Target, a nucleotidyltransferase domain-containing protein from Bacteria: MTREEAIAEAVKLLSQAATPKSIILFGSHARGEAGEESDVDLLVVETSVSDAIAEMVRLRRLLSALRVPVDILVVSEDSFRYWSDTPGNVLYEAAIEGKVLYEAP
Starting binder, an antibody Fv with its heavy chain (HC) and light chain (LC): VH: EVQLVESGGGLIQPGGSLRLSCVVSGFTVSNYAMSWIRQAPGKGLEWVSVIKLLDIINYADSVKGRFTISRDSSQNTLYLQMNSLRAEDTAVYYCARLQRRFDAWGQGTLVTVSS VL: DIQMTQSPSPLSASVGDRVTITCQASQDIKKKLNWYQQKPGKAPKLLIHDASKLHAGVPSRFSGSGSGTDFTFTISSLQPEDIATYYCQQKYPPSRTFGGGTKVEIK

The predicted pose of the binder on its target:
């Protein structure tokens, strides 16, 4: 399974198991700086999130069958919008350097 | 192959309105942050606006309230609506894809604002 | 908006000279600074990102350094094809302002 195939499978699993508004690739892979051993970083943006930590744990377990390490961060749309203009955090970097892999219809 | 093609420039009188288009190919316009940058004749580059992921938008102070950036994924096109144009808005307008830096640019479209 | 002050402007040098251009930010921008080259009638071309990282395909005679408020761009040995205007560009707060540019000419 190639890294691109693992990313596509991860996006498929996340879109089926959650109701993401968007799934965004960020981190070293989005910057084109990833090594072969780098984790794939995905940001799952949901319209609302009651418990982001619990949601991240649930979705990470779903992805555990993948042969490529995929790390996820779950945020609400409001939290993403609030932090996207504040330098020094991952949401700021994702909003500018990220790549959308999935967007809900 | 990544391509960006600007259009919609022309001569307009002060106070007028103009809409610029940037048709992109080789990528989906909504999957990346996109920006407009302008360059007055004989002058340096000036950032105008950015539309970030999830349509989070910022403007330079010089255009805030007069210009509107937008995009249409179905047409793979970035737009700049320019209202209340002034002589100092005269410039070549470039669209650019932003991936931490402006790594792809169009060739530009000239906007001339004069009476 | 963060002001970017670029010097010298203009700059004349001979082929083979070491050329140094500086850029000063009005506030700490860490290493969030890019350098672009623009030739007449052409769109700008990215040379250096994040203060010191060379963009793919850019000759090794180009380099950058600095952090915080003071940044330096260097051409180690000026070539005839390096005649262009060079811009720094900050990417720290929501705006992405450019320096005023440095036109490099051959003596």
């Amino acid at each position: 399974m190639t890294r691109e195939e693992a990313i596509a499978e991860a996006v498929k699993l996340l879109s089926q198991a959650a109701t993401p508004k968007s799934i965004i690739l960020f981190g070293s892979h989005a910057r084109g700086e990833a090594g072969e051993e780098s984790d794939v970083d995905l940001l799952v943006v949901e319209t609302s999130v009651s418990d982001a930590i619990a949601e991240m744990v649930r979705l990470r377990r779903l992805l555990s069958a993948l042969r490529v390490p995929v790390d996820i961060l779950v945020v609400s749309e409001d939290s993403f919008r609030y932090w996207s203009d504040t330098p020094g955090n991952v949401l700021y970097e994702a909003a500018i350097e990220g790549k959308v892999l999935y967007e809900a219809p | 192959e990544v391509q960006l093609v600007e259009s919609g420039g022309g001569l307009i009188q002060p106070g007028g309105s103009l809409r610029l288009s940037c048709v992109v190919s080789g990528f989906t316009v909504s999957n990346y942050a996109m920006s407009w940058i302008r360059q007055a004749p004989g002058k340096g580059l000036e950032w105008v606006s950015v539309i970030k992921l999830l349509d989070i938008i910022n403007y330079a102070d010089s255009v805030k309230g007069r210009f509107t950036i937008s995009r249409d994924s179905s047409q793979n096109t970035l737009y700049l609506q320019m209202n209340s144009l002034r002589a100092e808005d005269t410039a070549v307008y470039y669209c650019a894809r932003l991936q931490r830096r402006f790594d792809a640019w169009g060739q530009g479209t000239l906007v001339t604002v004069s009476s | 908006d963060i002001q970017m002050t670029q010097s010298p402007s203009p700059l004349s040098a001979s082929v083979g000279d070491r050329v140094t251009i500086t850029c000063q930010a009005s506030q700490d921008i860490k290493k969030k600074l890019n350098w672009y080259q623009q030739k007449p009638g052409k769109a700008p071309k990215l040379l250096i990102h994040d203060a010191s990282k060379l963009h793919a395909g850019v000759p090794s005679r180009f380099s950058g350094s600095g952090s915080g408020t003071d940044f330096t761009f260097t051409i180690s040995s000026l070539q005839p094809e390096d005649i262009a205007t060079y811009y720094c560009q900050q990417k720290y707060p929501p705006s992405r302002t450019f320096g005023g540019g440095t036109k490099v000419e051959i003596k």

Domains of this family transfer nucleotides onto other molecules. The surface considered here combined a greasy patch with a charged rim. Target Ile24, Val45, Phe80, Ala95, Ile96 and Val100 supplied the nonpolar part, while target Arg81, Asp85, Glu93, Glu97 and Lys99 supplied charge around it. Target Pro87 and Tyr92 added a flat, partly aromatic stretch. All the structures described here, and all the verdicts on binding, were computed; none was measured in a laboratory. Residues were numbered sequentially along each chain. The starting binder had no dependable modelled placement on the target, so its own contacts could not be described. Each candidate below was compared with the running best at that point.

The first candidate carried one edit in the third heavy-chain loop (CDR-H3), HC arginine 100 to lysine. Predicted affinity increased, and the edit was carried forward. No earlier contacts were available for comparison, but in the new model HC Lys100 lay against target Arg31 and Glu97, and its side chain hydrogen-bonded to the backbone of target Arg31. Both the old and new residues are positively charged, so charge alone probably does not account for the gain, and the contacts leave the cause open.

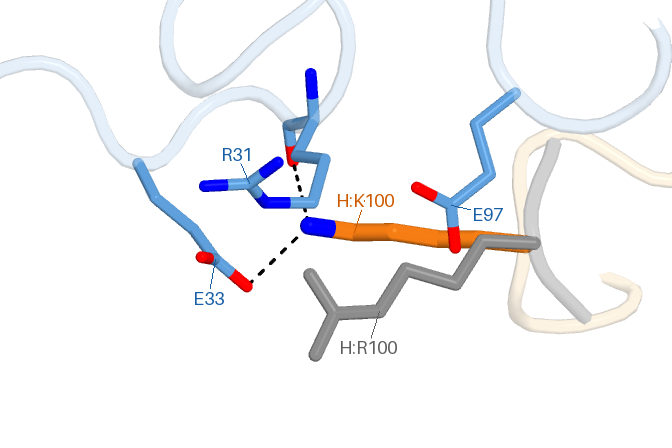
Close-up of HC arginine 100 to lysine, with the old side chain in gray, the new one in orange and target Arg31, Glu33 and Glu97 in blue. Only one of the repeated predictions is pictured each time, with dashes for its possible hydrogen bonds; the text counts only contacts that most of the models share.

The next candidate changed the second heavy-chain loop (CDR-H2), HC leucine 54 to aspartate. Predicted binding was far weaker, and the running best stayed in place. HC Leu54 had packed against target Phe80, while its backbone hydrogen-bonded to target Arg81. With aspartate, the model no longer settled on a reliable placement. A likely reason is that a small charged side chain is a poor partner for the greasy ring of target Phe80.

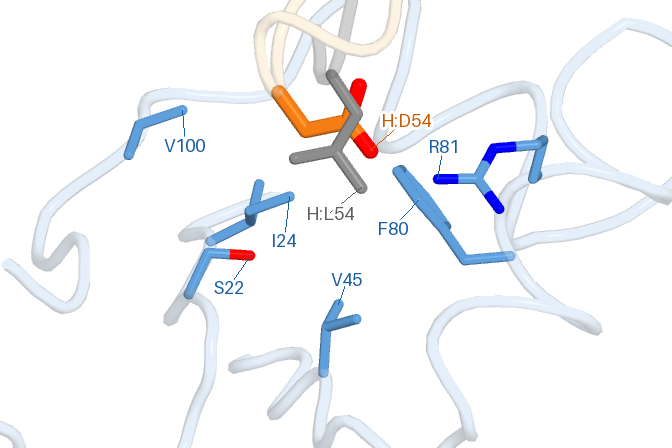
Close-up of HC leucine 54 to aspartate, with target Ser22, Ile24, Val45, Phe80, Arg81 and Val100.

Four heavy-chain edits then came together: asparagine 31 to isoleucine in CDR-H1, leucine 54 to glutamine and isoleucine 56 to aspartate in CDR-H2, and lysine 100 to tyrosine in CDR-H3. The combination was computed to be strongly unfavorable and was not kept. Before the change, HC Asn31 packed on target Val100 and paired with it backbone to backbone, HC Leu54 and Ile56 both covered target Phe80, and HC Lys100 reached target Arg31 and Glu97. None of these contacts could be placed with confidence afterwards. Putting two polar side chains over target Phe80 may have contributed, but the four edits cannot be separated.

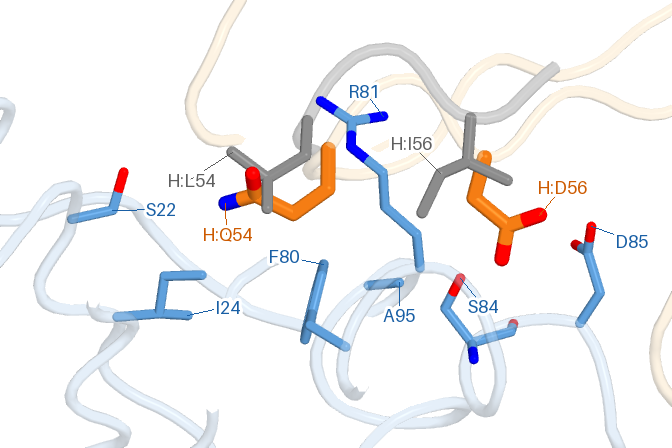
Close-up of HC leucine 54 to glutamine and HC isoleucine 56 to aspartate, with the variant laid onto the earlier design's pose and target Ser22, Ile24, Phe80, Arg81, Ser84, Asp85 and Ala95 drawn.

In the third light-chain loop (CDR-L3), the next candidate took LC proline 94 to phenylalanine. The modelled interaction was essentially unchanged, so the running best stood. LC Pro94 had made no lasting contact. LC Phe94 packed on target Tyr92 and hydrogen-bonded to it through its backbone, and the neighbouring LC Pro93 gained a backbone hydrogen bond to the same residue but lost its packing there. The new aromatic contact was perhaps offset by that loss.

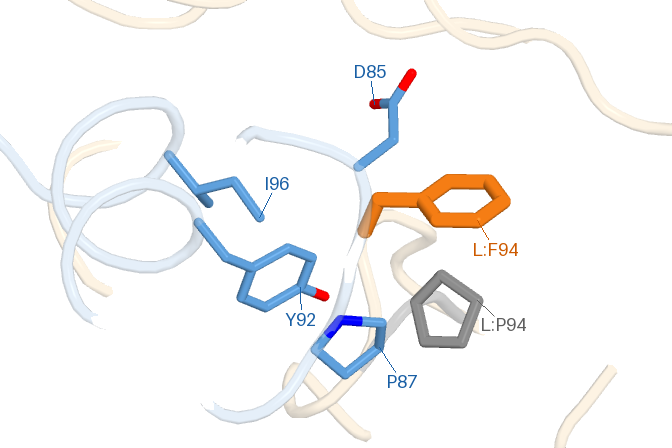
Close-up of LC proline 94 to phenylalanine, with target Asp85, Pro87, Tyr92 and Ile96.

One position earlier in the same loop, LC proline 93 was changed to aspartate. Predicted affinity increased by a large margin, and this became the running best. LC Pro93 had packed on target Pro87 and Tyr92. LC Asp93 gave up that packing for a backbone hydrogen bond to target Tyr92. Alongside it, LC Tyr92 gained a backbone hydrogen bond to target Tyr92, and LC Pro94 came to rest on the same ring. The polar replacement may suit this edge better than a greasy one, but the listed contacts do not fully explain so large a gain.

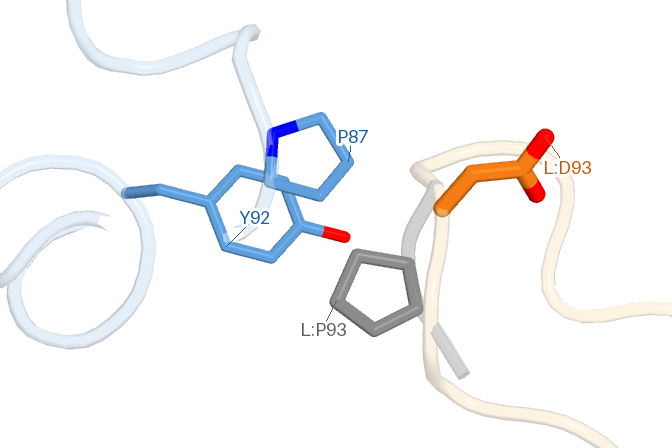
Close-up of LC proline 93 to aspartate, with target Pro87 and Tyr92.

Another candidate combined HC tyrosine 32 to tryptophan, HC glutamine 99 to arginine, LC lysine 53 to proline and LC proline 94 to valine. Predicted binding was weaker, and none of the four was retained. HC Trp32 kept the packing on target Lys99 and added target Gly98. HC Arg99 touched the target only lightly, as HC Gln99 had. On the light chain, LC Lys53 had formed a salt bridge with target Glu33, which proline could not replace, and LC Val94 made only slight contact where LC Pro94 had packed on target Tyr92. The lost salt bridge is a plausible contributor, though no single edit can be blamed.

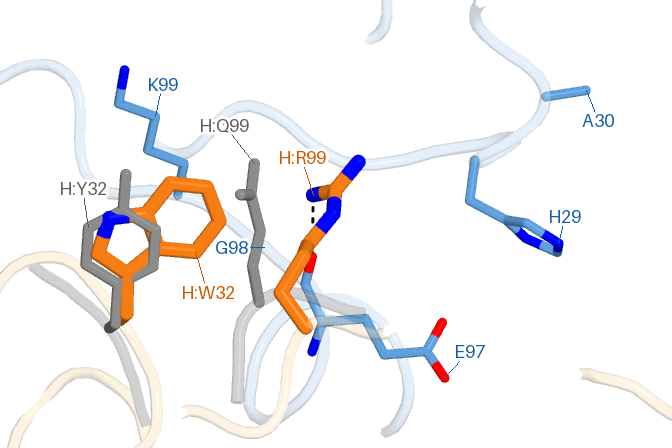
Close-up of HC glutamine 99 to arginine and HC tyrosine 32 to tryptophan, with target His29, Ala30, Glu97, Gly98 and Lys99.

Returning to CDR-H1, HC asparagine 31 was changed to serine. There was no real change in predicted affinity, and the asparagine was kept. The backbone pairing with target Val100 survived, while the side chain's packing on that valine disappeared. The backbone contact probably matters more here than the side chain.

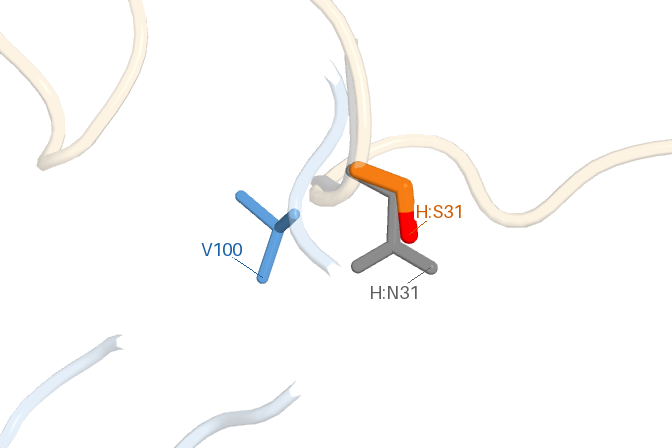
Close-up of HC asparagine 31 to serine, with target Val100.

In CDR-H3, HC phenylalanine 102 was then replaced by arginine. The modelled interaction got stronger, and the edit joined the running best. HC Phe102 had made no lasting contact, whereas the side chain of HC Arg102 hydrogen-bonded to the backbone of target Ala30. Elsewhere, HC Leu53 now packed on target Lys99 and the side chain of HC Gln99 hydrogen-bonded to the backbone of target Glu97, although HC Lys100 sat close to the like-charged target Arg31. A long polar side chain could presumably use this spot in a way that phenylalanine did not.

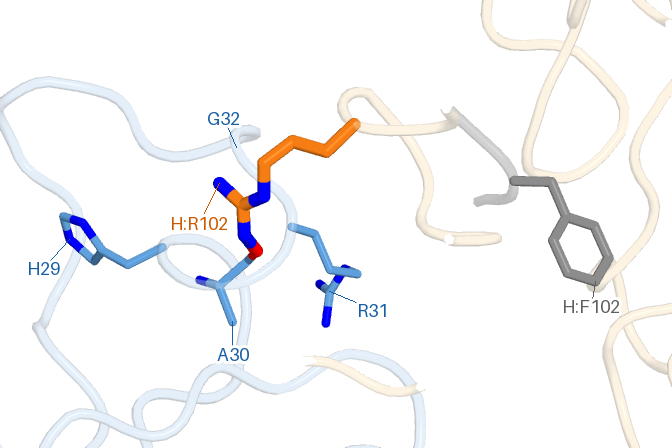
Close-up of HC phenylalanine 102 to arginine, with the old binder laid onto the new pose and target His29, Ala30, Arg31 and Gly32 drawn.

HC glutamine 99 to histidine followed as a single edit. It was computed to be unfavorable, and glutamine stayed. The glutamine side chain had hydrogen-bonded to the backbone of target Glu97 and Gly98 and packed on Glu97; histidine kept the contacts with Glu97 but not the bond to Gly98. Three other contacts also vanished: HC Leu53 on target Lys99, HC Asn58 to target Asp85, and HC Arg102 to the backbone of target Ala30. The weaker prediction fits this net loss of polar contacts.

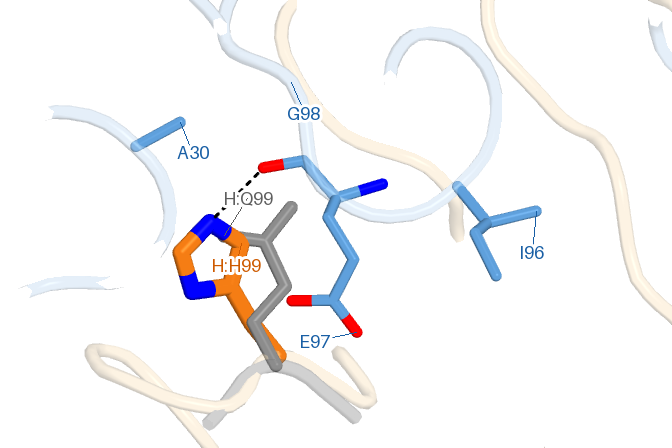
Close-up of HC glutamine 99 to histidine, with target Ala30, Ile96, Glu97 and Gly98.

The same histidine edit reappeared with three others: HC leucine 98 to proline, LC histidine 55 to glutamine and LC lysine 91 to threonine. This time predicted binding was stronger, and all four edits were carried forward. HC His99 again bonded to the backbone of target Glu97 and packed on that residue. HC Pro98 lightly touched target Ile96 and Glu97, LC Thr91 kept only a slight contact with target Tyr92, and LC residue 55 had no lasting contact before or after. HC Lys100 no longer crowded target Arg31, and relief of that repulsion may have helped. Since histidine alone had scored as a loss, the benefit depended on its companions, but which of them mattered is unresolved.

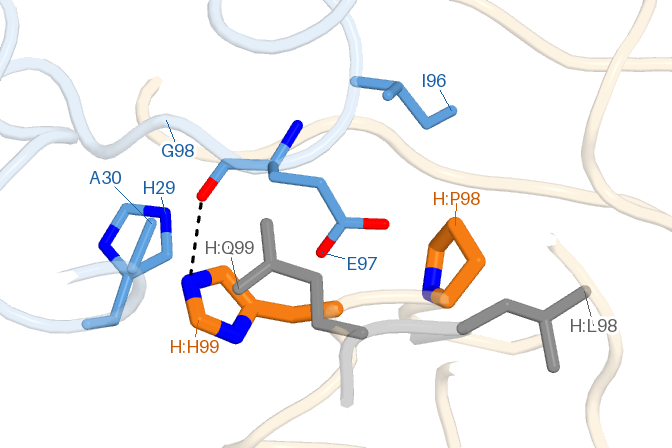
Close-up of HC glutamine 99 to histidine and HC leucine 98 to proline, with target His29, Ala30, Ile96, Glu97 and Gly98.

HC asparagine 31 was next changed to aspartate. Predicted affinity held level, and the running best was unchanged. Both the backbone pairing with target Val100 and the packing on it remained, which is consistent with the flat result: the added negative charge brought no new contact.

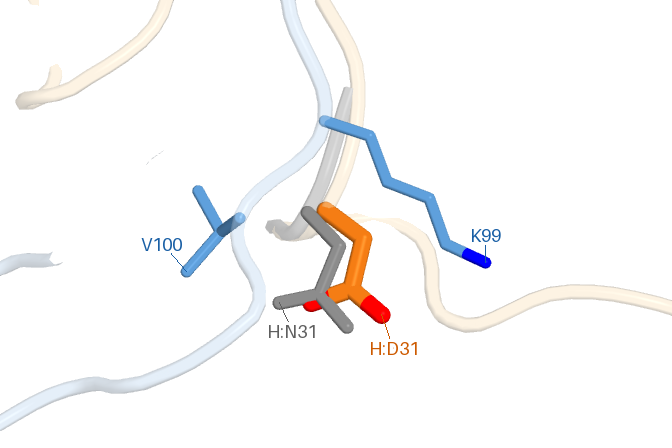
Close-up of HC asparagine 31 to aspartate, with target Lys99 and Val100.

HC arginine 102, an earlier gain, was then changed to isoleucine. Predicted binding was about equal, so arginine remained. In the current model this arginine lay near target Lys99, a like-charged neighbour. Isoleucine removed that repulsion but made no lasting contact of its own, which may be why little was gained.

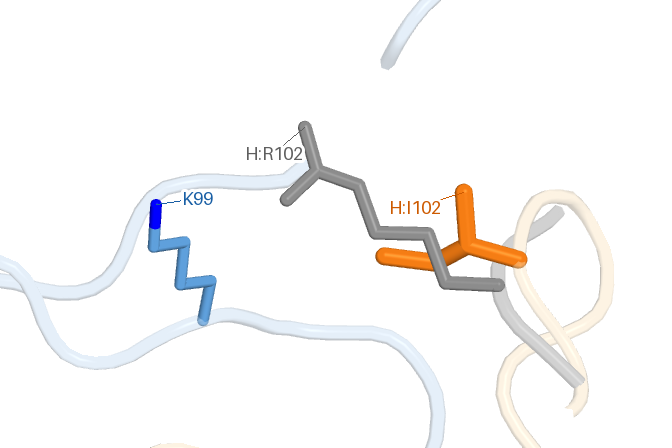
Close-up of HC arginine 102 to isoleucine, with target Lys99.

In CDR-H2, HC leucine 53 was replaced by lysine. The modelled interaction became much weaker, and leucine was kept. HC Leu53 had packed on target Ile24, Ala95, Gly98 and Val100 and paired backbone to backbone with Ala95. Lysine preserved all of this, touched target Phe80 as well, and its side chain bonded to the backbone of target Ala95, Ile96 and Gly98; HC Leu54 also gained packing on target Lys21. The contact list would therefore suggest an improvement and does not explain the result. One possible reason is the cost of placing a positive charge in a largely greasy pocket.

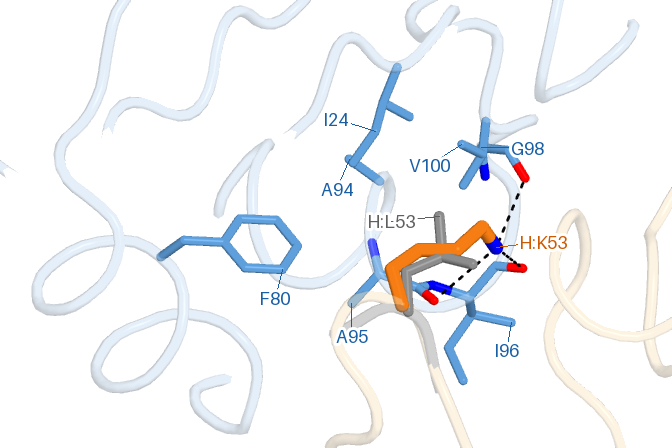
Close-up of HC leucine 53 to lysine, with target Ile24, Phe80, Ala94, Ala95, Ile96, Gly98 and Val100.

HC arginine 101, which made no lasting contact in CDR-H3, was changed to tyrosine. Predicted affinity barely moved, and arginine stayed. The tyrosine packed on target Ser28, a small residue that probably offers an aromatic ring little to hold.

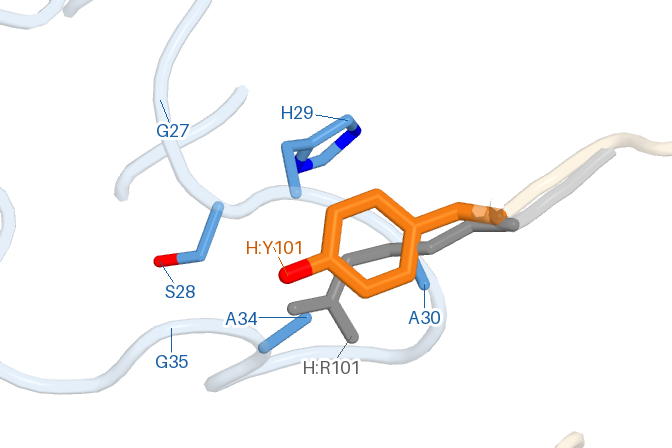
Close-up of HC arginine 101 to tyrosine, with target Gly27, Ser28, His29, Ala30, Ala34 and Gly35.

The same position was also tested with the opposite charge, HC arginine 101 to glutamate. Again the modelled interaction was about as strong as before, and the edit was not adopted. Glutamate formed a salt bridge with target Arg31 and packed on it. A new charge pair at an exposed edge may be worth little once the cost of removing water from both partners is counted.

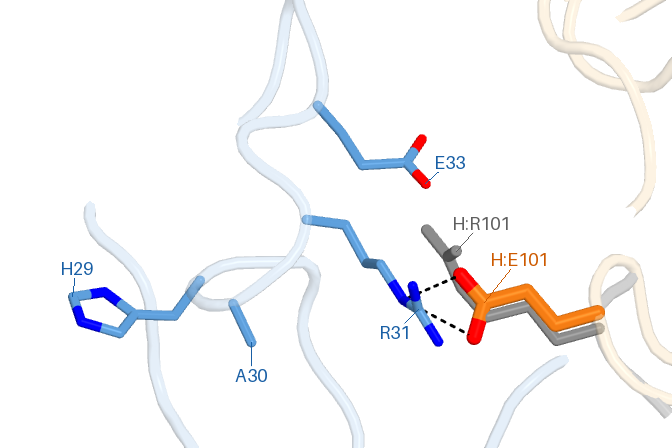
Close-up of HC arginine 101 to glutamate, with target His29, Ala30, Arg31 and Glu33.

At the neighbouring position, HC lysine 100 was changed to glutamine. The prediction was nearly identical, leaving the running best as it was. Both residues packed on target Glu97 and hydrogen-bonded to it through the backbone, and glutamine also packed on target Arg31. With the backbone bond intact, the positive charge of lysine did not appear essential.

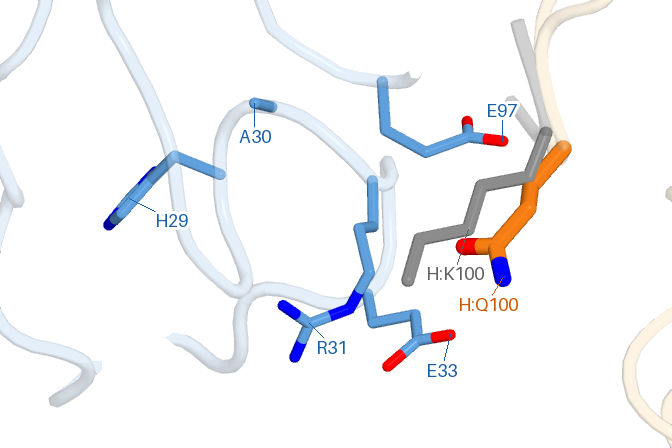
Close-up of HC lysine 100 to glutamine, with target His29, Ala30, Arg31, Glu33 and Glu97.

Another combination joined HC asparagine 31 to tyrosine, HC alanine 33 to valine, LC lysine 32 to asparagine and LC tyrosine 92 to phenylalanine. It was computed to be strongly unfavorable and was set aside. Beforehand, HC Asn31 paired with target Val100, HC Ala33 packed on target Ile96, LC Lys32 formed a salt bridge with target Glu93, and LC Tyr92 packed on target Pro87 while its backbone bonded to target Tyr92. The variant had no trustworthy placement. Loss of the charge opposite target Glu93 is one possible factor, but the edits were never tested apart.

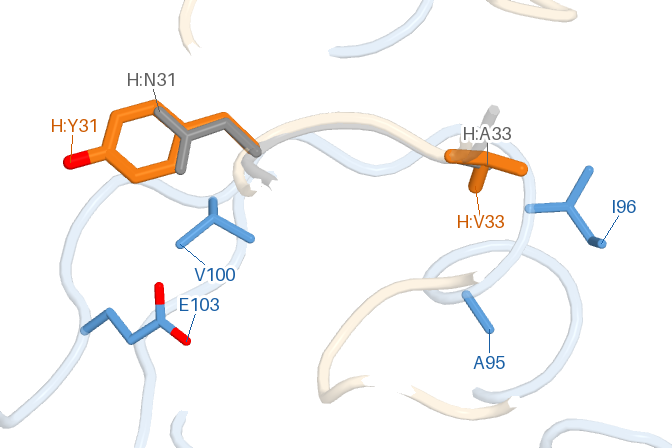
Close-up of HC asparagine 31 to tyrosine and HC alanine 33 to valine, with target Ala95, Ile96, Val100 and Glu103.

The overall best was therefore the candidate that combined HC Pro98 and His99 with LC Gln55 and Thr91, built on the earlier HC Lys100, HC Arg102 and LC Asp93. Its predicted binding was far stronger than that of the starting binder, and its modelled placement was confident.

Final binder, HC and LC: VH: EVQLVESGGGLIQPGGSLRLSCVVSGFTVSNYAMSWIRQAPGKGLEWVSVIKLLDIINYADSVKGRFTISRDSSQNTLYLQMNSLRAEDTAVYYCARPHKRRDAWGQGTLVTVSS VL: DIQMTQSPSPLSASVGDRVTITCQASQDIKKKLNWYQQKPGKAPKLLIHDASKLQAGVPSRFSGSGSGTDFTFTISSLQPEDIATYYCQQTYDPSRTFGGGTKVEIK

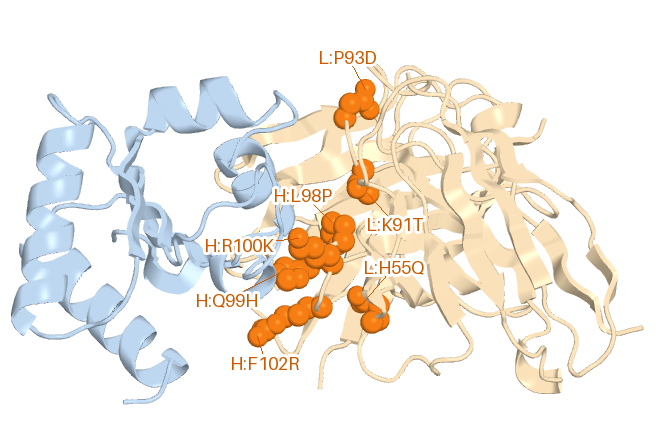
The whole final complex, with the target in pale blue, the binder in pale orange and the side chains that differ from the start shown as orange spheres.

Taken together, the predictions favored a greasy CDR-H2 at the centre of the interface. HC Leu53 filled the pocket formed by target Ile24, Ala95, Gly98 and Val100, and lysine there was strongly disfavored despite its extra contacts. HC Leu54 covered target Phe80, where aspartate alone was enough to undo the modelled placement. HC Ile56 packed on the same ring, and although its change to aspartate was seen only within a failed combination, a nonpolar side chain remains the safer choice. Around this core, the predictions favored polar and charged partners: HC Lys52 for target Asp85 and the backbone of target Ser84, HC Asn58 for target Asp85, and LC Lys32 for target Glu93.

At HC position 31, the backbone pairing with target Val100 seemed to count most. Asparagine, serine and aspartate were equivalent, whereas isoleucine and tyrosine appeared only in combinations that failed. In CDR-H3, lysine at HC 100 was favored over arginine and matched by glutamine. Arginine at HC 102 improved on phenylalanine, yet isoleucine later did equally well, so that position does not strictly need a charge. HC 101 tolerated arginine, tyrosine and glutamate alike and offered little leverage. Histidine at HC 99 was favored only in the company of other edits.

On the light chain, aspartate at LC 93 brought the clearest single gain, beside target Tyr92, while proline and phenylalanine at LC 94 were interchangeable in the background where they were compared. For this target, the predictions favored keeping charge out of the greasy centre, matching charges at the rim, and preserving backbone hydrogen bonds. They also cautioned that a longer list of contacts does not guarantee stronger predicted binding.